Target sequence: MRHPIPWPAAGPAALACGNTFDAVRVAEHHARAAISRLEAFGLGRRVGAVLAHHDQVYFFVPPARDDAEPWPDLVRYCGAGSFVTVPPRHHTHRGPGGLRWLKVPVLSDEPCLSEPLILRTTLEVLRTHLHPRDEPSTPHVKGSPSPGPRGRSTPDGAMRLTPLVDT

Starting binder sequence: SSPRATLRRFRYELRKAKSPKERTRILADMLLFILVQIVDAEDEEEYRFFRRLYNRVKRKLRQ

In silico complex, binder last:
């Protein structure tokens, strides 16, 4: 049983990780690429709340998802002892430090937390594209610190996290 | 098309792949397709089948 996340009503608040959620933090351009990839496969519906702040993006996940399976090196995992500054739930315009929801937390039957497997898988796939050398492989290099992105970016603006596109 | 037909198409594309880069791209797409089957699985047998396949393909992608 999960307790509700205490989203602030009036202004930004620091929410503690470790109890009701943890957060997966990545640079904004990685997050946008990951979301685009998930949407292309129809998995955008499994992405919960998504927050932007200081050119980083935070995906909210259930707690304690850092101890059994590794995250790719492009991730900073925010668990117990970390805090995430969040704005009021419907704040989608740019605030100080770029603070805004890219996908607002939903209070309906839709999960407000992302499934860790979809994030981990997609970010792992993205990491493999960040190593563009097509060397005949010797060792796999999982999670290696990587060169920067290749500069291919999705357009700015609203991520396509709406519940549905016609299919 | 059925998941089995889609998996056969991925395996065919892997045989056709002309470079490690193309192979990596195909494996990545295959892994994401398998992920869809896992999140949408409605019984334990289907879940276990795709979860095993997920692990197999992920291992190949890391190679």
């Amino acid at each position: 049983m999960r307790h509700p996340i205490p989203w602030p009503a009036a202004g930004p608040a620091a929410l503690a990780c470790g109890n009701t959620f943890d957060a997966v933090r990545v640079a904004e351009h990685h997050a946008r690429a990951a979301i685009s990839r998930l949407e292309a496969f129809g998995l955008g519906r499994r992405v919960g709340a998504v927050l932007a702040h200081h050119d980083q993006v935070y995906f909210f996940v259930p707690p304690a998802r850092d101890d059994a399976e590794p995250w790719p090196d492009l991730v900073r995992y925010c668990g117990a002892g970390s805090f995430v500054t969040v704005p009021p739930r419907h704040h989608t315009h740019r605030g100080p430090g770029g603070l805004r929801w890219l996908k607002v937390p939903v209070l309906s039957d839709e999960p407000c937390l992302s499934e860790p497997l979809i994030l981990r898988t997609t970010l792992e796939v993205l990491r493999t594209h960040l190593h563009p050398r097509d060397e005949p492989s010797t060792p796999h290099v999982k999670g290696s610190p990587s060169p920067g992105p290749r500069g291919r970016s999705t357009p700015d603006g609203a991520m396509r996290l709406t519940p549905l596109v016609d299919t | 098309s059925s998941p089995r037909a889609t998996l056969r198409r991925f395996r065919y594309e892997l045989r056709k792949a002309k470079s490690p880069k193309e192979r990596t791209r195909i494996l990545a797409d295959m892994l994401l397709f398998i992920l869809v089957q896992i999140v949408d699985a409605e019984d334990e047998e289907e879940y276990r089948f795709f979860r095993r396949l997920y692990n197999r393909v992920k291992r190949k992608l890391r190679q």

The target is a DNA primase/polymerase bifunctional N-terminal domain-containing protein from Streptomyces, possibly represented here by one domain. The 63-residue minibinder engages it through helices 2 and 3. The site combines hydrophobic and small polar side chains (target Phe41, Leu43, Leu117, Ile118, Thr121 and Val125) with positive charges from target Arg37, Arg45 and Arg46.

All structures and effects described here come from computational prediction, and none has been measured in an experiment. Each round alters the best binder so far, called the parent sequence, and is compared with it.

## Round 1

K21R/L32M/L35W/R62T is predicted to destabilize the complex severely, and the parent sequence stays. The variant has no reliable bound arrangement. In the parent, binder Leu35 on helix 2 nestles among target Leu43, Leu117, Ile118 and Thr121, while Leu32 rests against target Arg37 and Phe41. Binder Lys21 and Arg62 make no lasting contact. Tryptophan may be too large for the space around position 35, although the four changes cannot be separated.

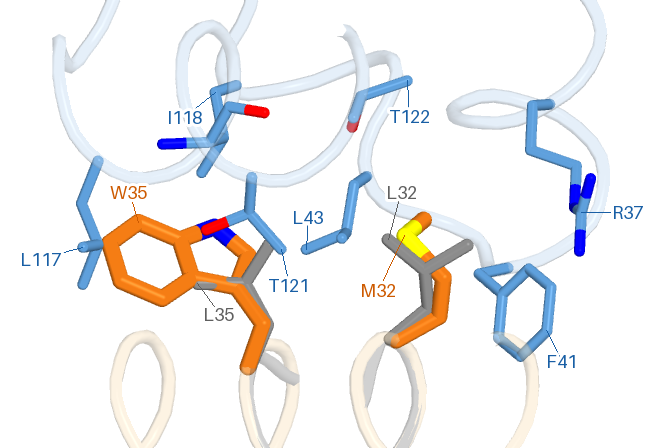
Binder changes L32M and L35W near target Phe41, Leu43, Leu117 and Thr121, with old side chains gray, new ones orange and target residues blue. Each close-up shows one of several predicted models, with close polar atoms joined by dashes; the discussion ignores those that don't recur across predictions.

## Round 2

S19F/Q63A leaves predicted stability essentially unchanged and is not kept. Neither original residue, one in a binder loop and one at the C terminus, holds the target steadily. Phe19 now reaches target His140, Ala63 stays free, and a shift in the binder's position pairs its Arg62 with target Glu124. These peripheral additions bring no net benefit.

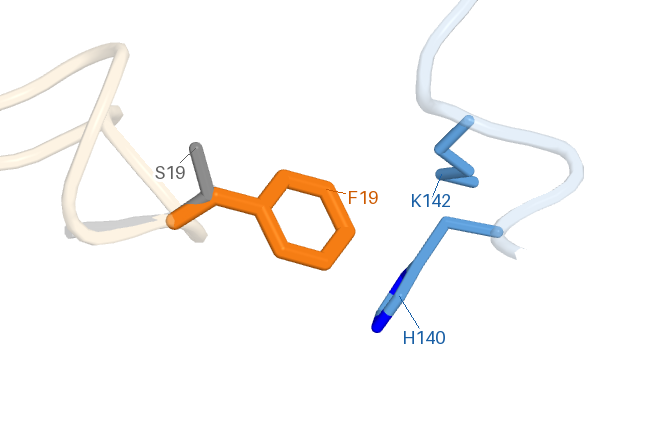
Binder change S19F near target His140 and Lys142.

## Round 3

With F33I/V39Y, the modelled complex is strongly destabilized, so the parent sequence stands. Both positions lie on helix 2. Binder Ile33 packs against target Phe41, which Phe33 only grazed. Tyr39 keeps valine's packing on target Arg46, adds Ile118 and Glu115, and hydrogen-bonds to the latter, but the backbone hydrogen bond to Arg46 disappears. The large ring may displace the helix, offsetting the extra contacts, though F33I could also contribute.

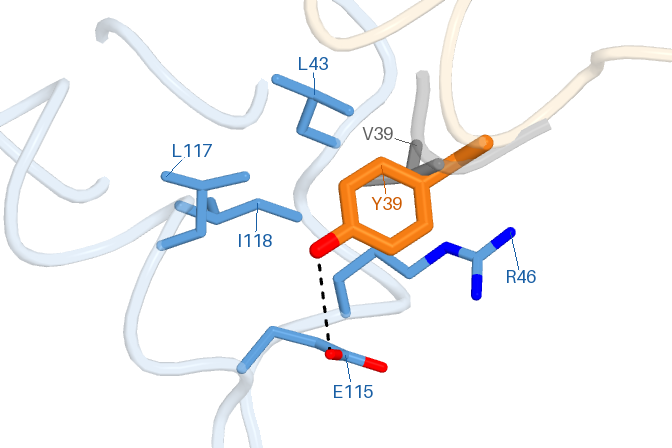
Binder change V39Y near target Arg46, Glu115 and Ile118.

## Round 4

L32M/Y54F is predicted to stabilize the complex and gives the new parent sequence. Binder Met32 retains target Arg37 and Phe41 and extends to Thr122, plausibly because its unbranched, flexible chain reaches farther than leucine. On helix 3, Phe54 gives up tyrosine's hydrogen bond to target Thr121 but still packs against that residue and Leu117. The binder also shifts, forming a salt bridge from its Lys58 to target Glu124. Neither change can take sole credit, but methionine at 32 was evidently not enough by itself to explain round 1.

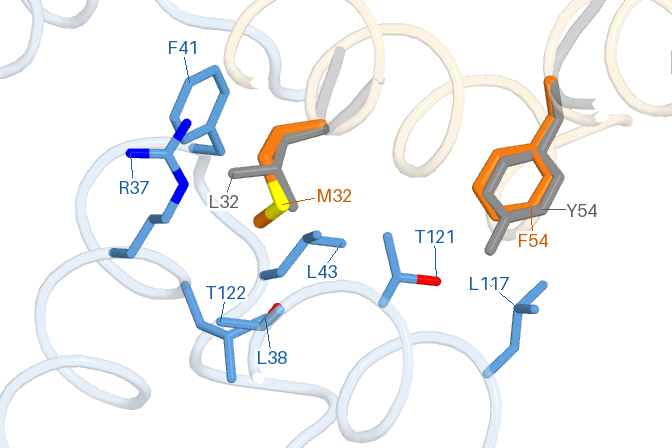
Binder changes L32M and Y54F near target Arg37, Phe41, Leu117, Thr121 and Thr122.

## Round 5

No appreciable difference in stability is predicted for K21M/L31I/R62Y, which is set aside. On helix 2, binder Met21 gains a contact with target Glu135, and Ile31 meets target Thr121 just as leucine did. Tyr62 on helix 3 packs against and hydrogen-bonds to target Glu124, which arginine only brushed. Binder Met32 also reaches target Leu38, yet the added contacts yield no overall gain.

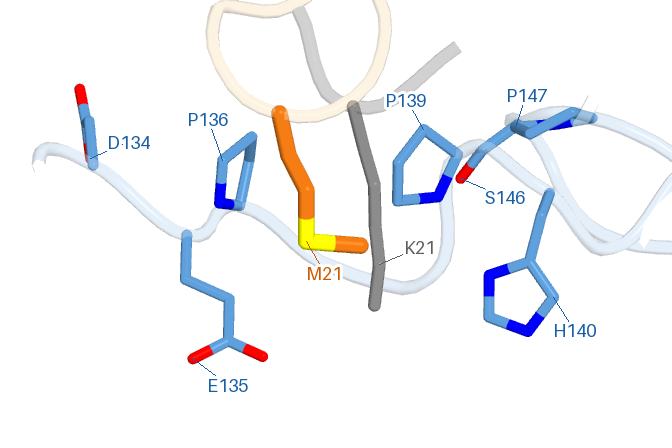
Binder change K21M near target Asp134, Glu135 and Pro136.

## Round 6

F33Y/V36Y is predicted to be neutral, and the parent sequence is retained. Binder Tyr33 trades a faint contact with target Phe41 for packing on Met159 and Leu161. Tyr36, a turn along helix 2, keeps valine's contact with target Leu43 and adds Gly42 and Met159. Binder Met32 gains target Leu38, but binder Asp40 loses its salt bridge to target Arg46, so gains and losses may cancel.

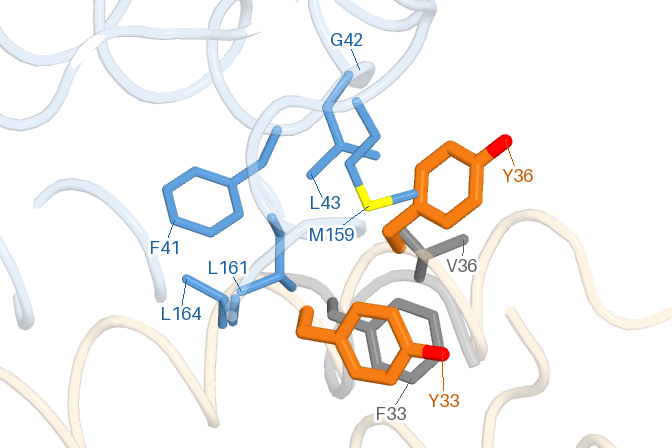
Binder changes F33Y and V36Y near target Phe41, Gly42, Leu43, Met159 and Leu161.

## Round 7

K21L/A28D/M32F/D40E destabilizes the predicted complex and is discarded. Binder Asp28 still touches target Val125, but exchanges alanine's backbone hydrogen bond to target Arg37 for a hydrogen bond to His129. Phe32 adds target Val125 to methionine's contacts, Glu40 keeps the salt bridge to target Arg45 but loses Arg46, and position 21 remains unengaged. Placing a larger, charged group against a valine may be costly, as may the lost salt bridge.

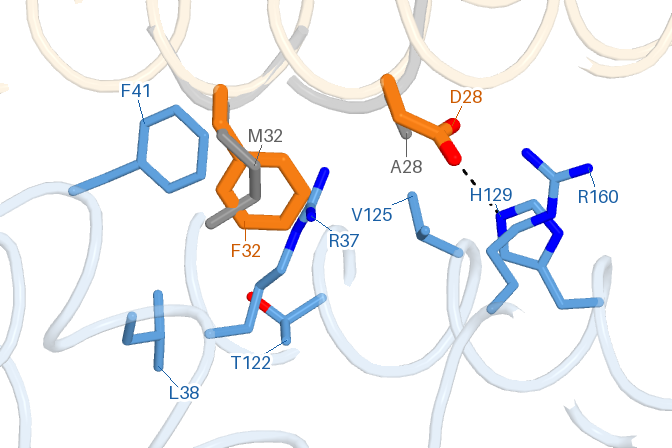
Binder changes A28D and M32F near target Arg37, Phe41, Val125 and His129.

## Round 8

F10Y/R25E/V36Y/L61Y stabilizes the modelled complex, and all four changes enter the parent sequence. Binder Leu61 on helix 3 scarcely reached target Val125. Tyr61 packs against target Glu124 and Val125 and hydrogen-bonds to the Glu124 backbone and to Thr128, using both ring and hydroxyl. Binder Glu25 settles against target His129, which arginine only skimmed. Tyr36 adds target Gly42, and Tyr10 on helix 1 lightly touches target Phe41.

As the binder shifts, its Thr24, Met32 and Val39 gain target Thr128, Leu38 and Ile118, respectively. Binder Leu31 leaves target Thr121, and Asp40 loses both salt bridges. Tyr61 is a plausible source of the improvement, but its effect is not isolated.

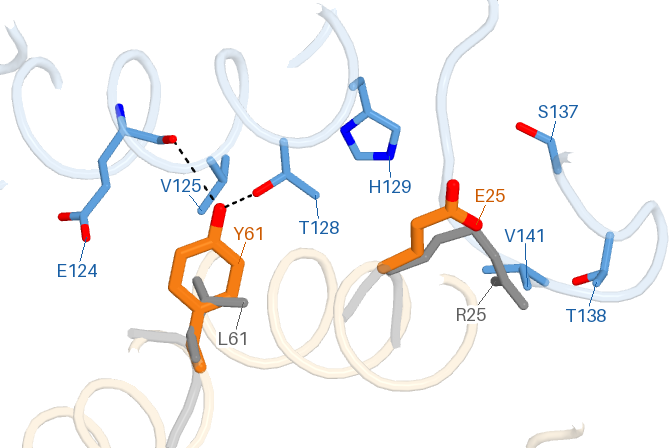
Binder changes R25E and L61Y near target Glu124, Val125, Thr128 and His129.

## Round 9

A large destabilization is predicted for A5L/A28F, so neither change is kept. No dependable binding geometry emerges. Binder Ala5 on helix 1 has no steady target partner in the parent, whereas Ala28 lies against target Val125. The likelier cause is therefore a phenyl ring where the helix has room for little more than a methyl group.

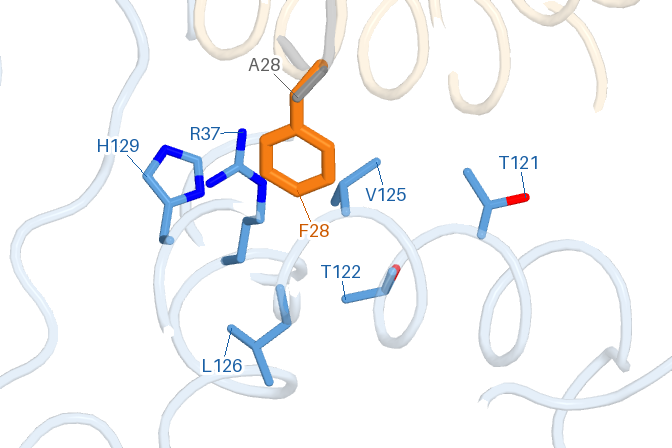
Binder change A28F near target Arg37, Val125 and His129.

## Round 10

F33I/L35F/F54W/R62N is also predicted to destabilize the complex greatly, leaving the parent sequence in place. The variant cannot be positioned with confidence. Binder Leu35 and Phe54 share target Leu117 and Thr121 in the parent, so enlarging both may overcrowd this patch. Asn62 also removes the charge that paired with target Glu124, and Ile33 replaces a ring that lightly touched target Phe41.

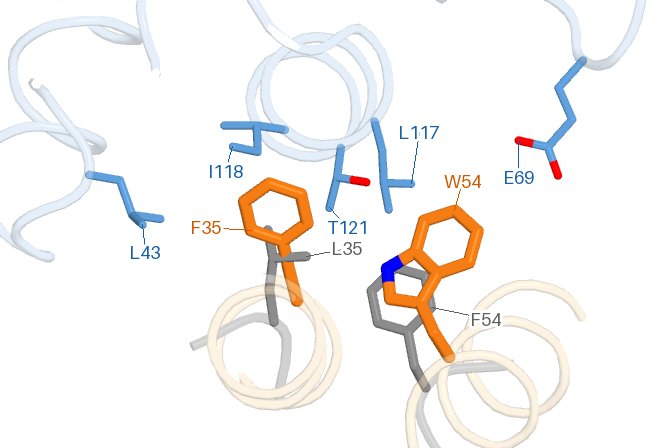
Binder changes L35F and F54W near target Leu43, Leu117, Ile118 and Thr121.

## Round 11

Predicted stability holds level with R9A/P20Q/E25Q, which is not carried forward. Binder Ala9 on helix 1 touches target Lys142, where arginine had no steady partner, and position 20 stays out of contact. Gln25 keeps target His129 and adds Thr128, suggesting that this contact does not need a negative charge.

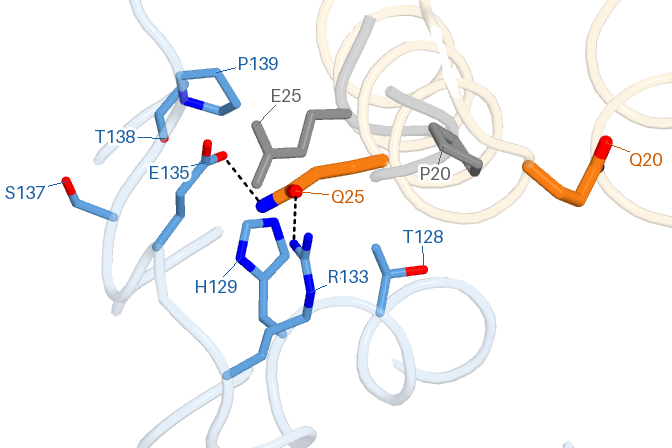
Binder changes P20Q and E25Q near target Thr128, His129 and Arg133.

## Round 12

E22N/E25D/A28W/V39Q sharply destabilizes the complex in the prediction and is dropped. There is no trustworthy bound model. Along helix 2 of the parent, Glu22 hydrogen-bonds to target His140, Glu25 meets His129, Ala28 meets Val125, and Val39 engages Arg46 and Ile118. Larger side chains at 28 and 39 fit the crowding suspected earlier, but shortening the two glutamates may matter too.

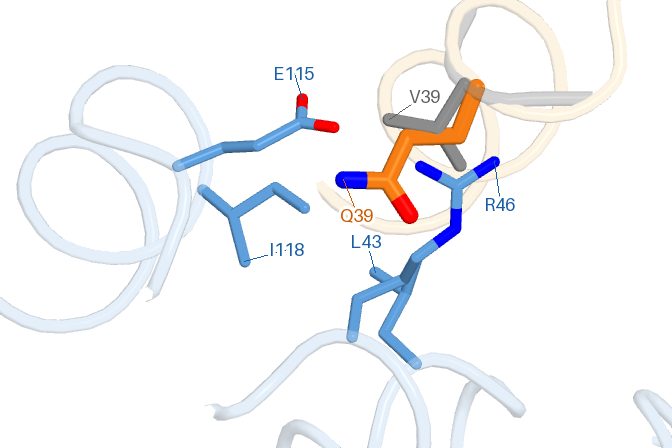
Binder change V39Q near target Leu43, Arg46 and Ile118.

## Round 13

For Y10M/K21I/A28K/R51N, the prediction is a much less stable complex, and the parent sequence remains. Binder Lys28 packs against target Val125 and Thr128 and hydrogen-bonds to the Val125 backbone. However, binder Thr24 loses target Thr128 and Val39 loses Ile118, consistent with the longer side chain displacing helix 2. Asn51 on helix 3 gives up arginine's packing on target Leu117, while Met10 and Ile21 lose marginal contacts with target Phe41 and Pro132.

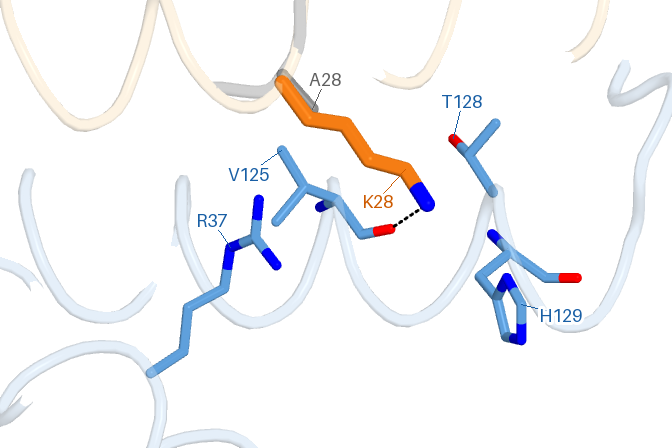
Binder change A28K near target Arg37, Val125, Thr128 and His129.

## Round 14

Y10Q/E22W/I38Y/R51K is predicted to destabilize the complex substantially and is rejected. Binder Tyr38 on helix 2 packs more fully on target Leu117 than isoleucine did, but Lys51 loses that same residue, so positive charge alone seems not to replace arginine. Trp22 forfeits the hydrogen bond to target His140, Gln10 leaves target Phe41, and binder Met32 loses target Leu38. Binder Asp40 regains its salt bridges to target Arg45 and Arg46 without rescuing the variant.

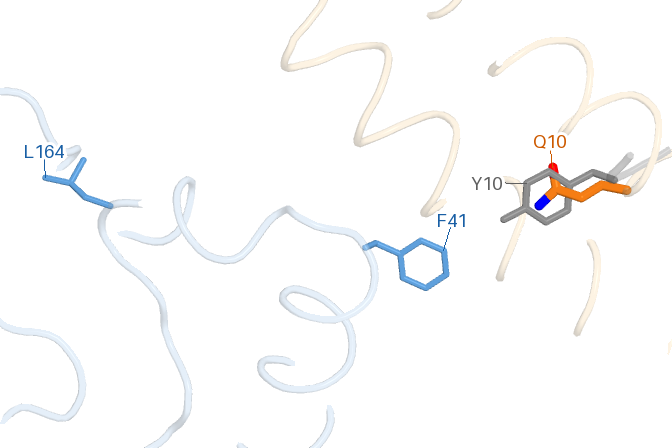
Binder change Y10Q near target Phe41 and Leu164.

## Round 15

A5R/T6I neither stabilizes nor destabilizes the predicted complex noticeably, and the parent sequence continues. These helix 1 positions make no lasting target contact before or after, which probably explains their tolerance.

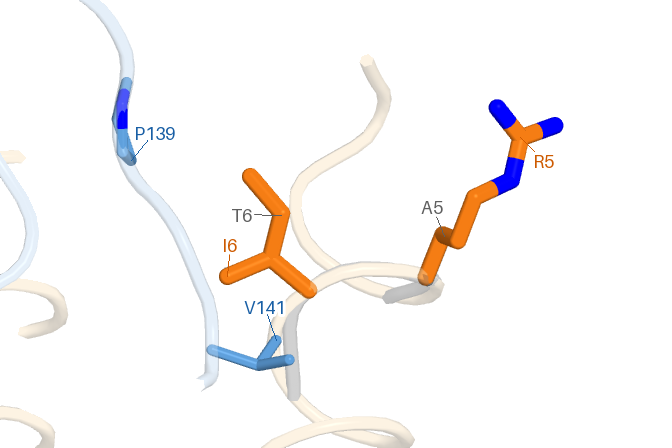
Binder changes A5R and T6I near target Pro139 and Val141.

## Round 16

Destabilization is predicted for F33Y/K58R/Y61N, which is not adopted. Binder Asn61 loses tyrosine's packing on target Glu124 and Val125 and both hydrogen bonds, keeping only a faint touch on Thr128. Arg58 on helix 3 retains lysine's salt bridge to target Glu69 and adds one to Glu124. Binder Tyr33 remains marginal against target Phe41, and Val39 moves from target Ile118 to Leu43. Losing the tyrosine at 61 is the most plausible cause.

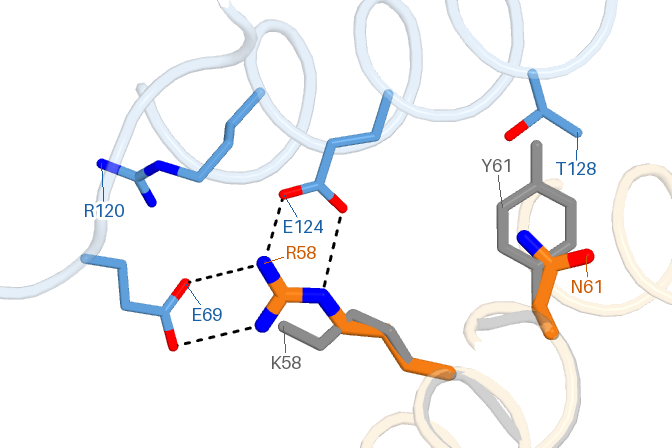
Binder changes K58R and Y61N near target Glu69, Glu124 and Thr128.

## Round 17

T6I/V39A/K58R is predicted to stabilize the complex and becomes the parent sequence. Binder Ala39 keeps its packing and backbone hydrogen bond with target Arg46 but releases Ile118, and binder Leu35 loses target Leu43. Arg58 preserves the salt bridge to target Glu69, and Ile6 stays out of contact. The contacts do not explain the gain. A smaller residue at 39 may let helix 2 sit more comfortably, but V39A is never tried alone.

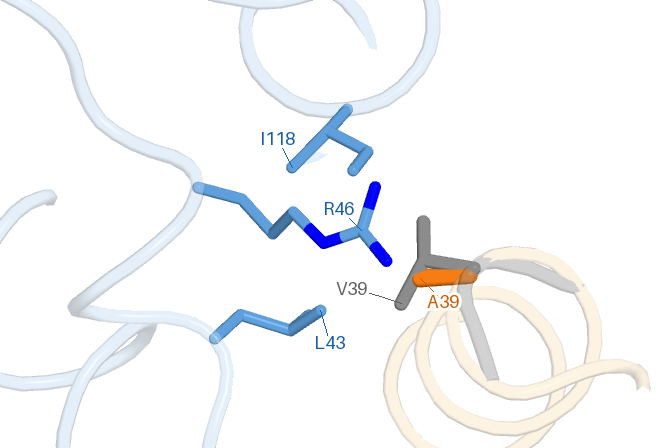
Binder change V39A near target Leu43, Arg46 and Ile118.

## Final design and site preferences

The best design overall is that of round 17: SSPRAILRRYRYELRKAKSPKERTEILADMLMFILYQIADAEDEEEYRFFRRLFNRVRRKYRQ

It carries T6I/F10Y/R25E/L32M/V36Y/V39A/Y54F/K58R/L61Y. Its interface is modelled with confidence, and the complex is predicted to be far more stable than the starting one.

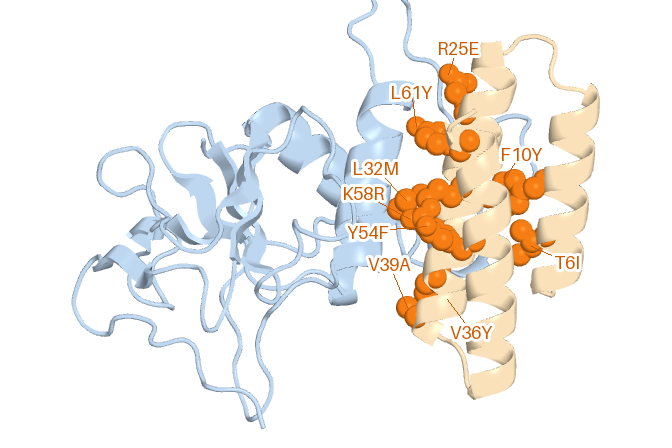
The final complex, with the target pale blue, the binder pale orange and side chains that differ from the start as orange spheres.

The predictions favor a closely fitted helix 2, with alanine at binder position 28 against target Val125 and at 39 against target Arg46. Between them, flexible Met32 spans target Arg37, Leu38, Phe41, Thr122 and Val125, and Leu35 covers target Leu117, Ile118 and Thr121. Binder Asp29 pairs with target Arg37, and Tyr36 lies over target Gly42 and Leu43.

On helix 3, they favor Arg51 and Phe54 against target Leu117, and a tyrosine at 61 that can both pack and hydrogen-bond around target Glu124, Val125 and Thr128. Binder Arg58 and Arg62 complement target Glu69 and Glu124, although tyrosine is tolerated at 62.

The changes to avoid are anything larger than alanine at 28, aromatic rings at 35, side chains larger than valine at 39, and replacement of Arg51 or Tyr61. These are inferences, since each was tried alongside other changes. Extra contacts with the target segments around Glu135, His140 and Met159 bring no net predicted gain in the variants tried, so fit at the central patch appears to matter more than added contact at its edges.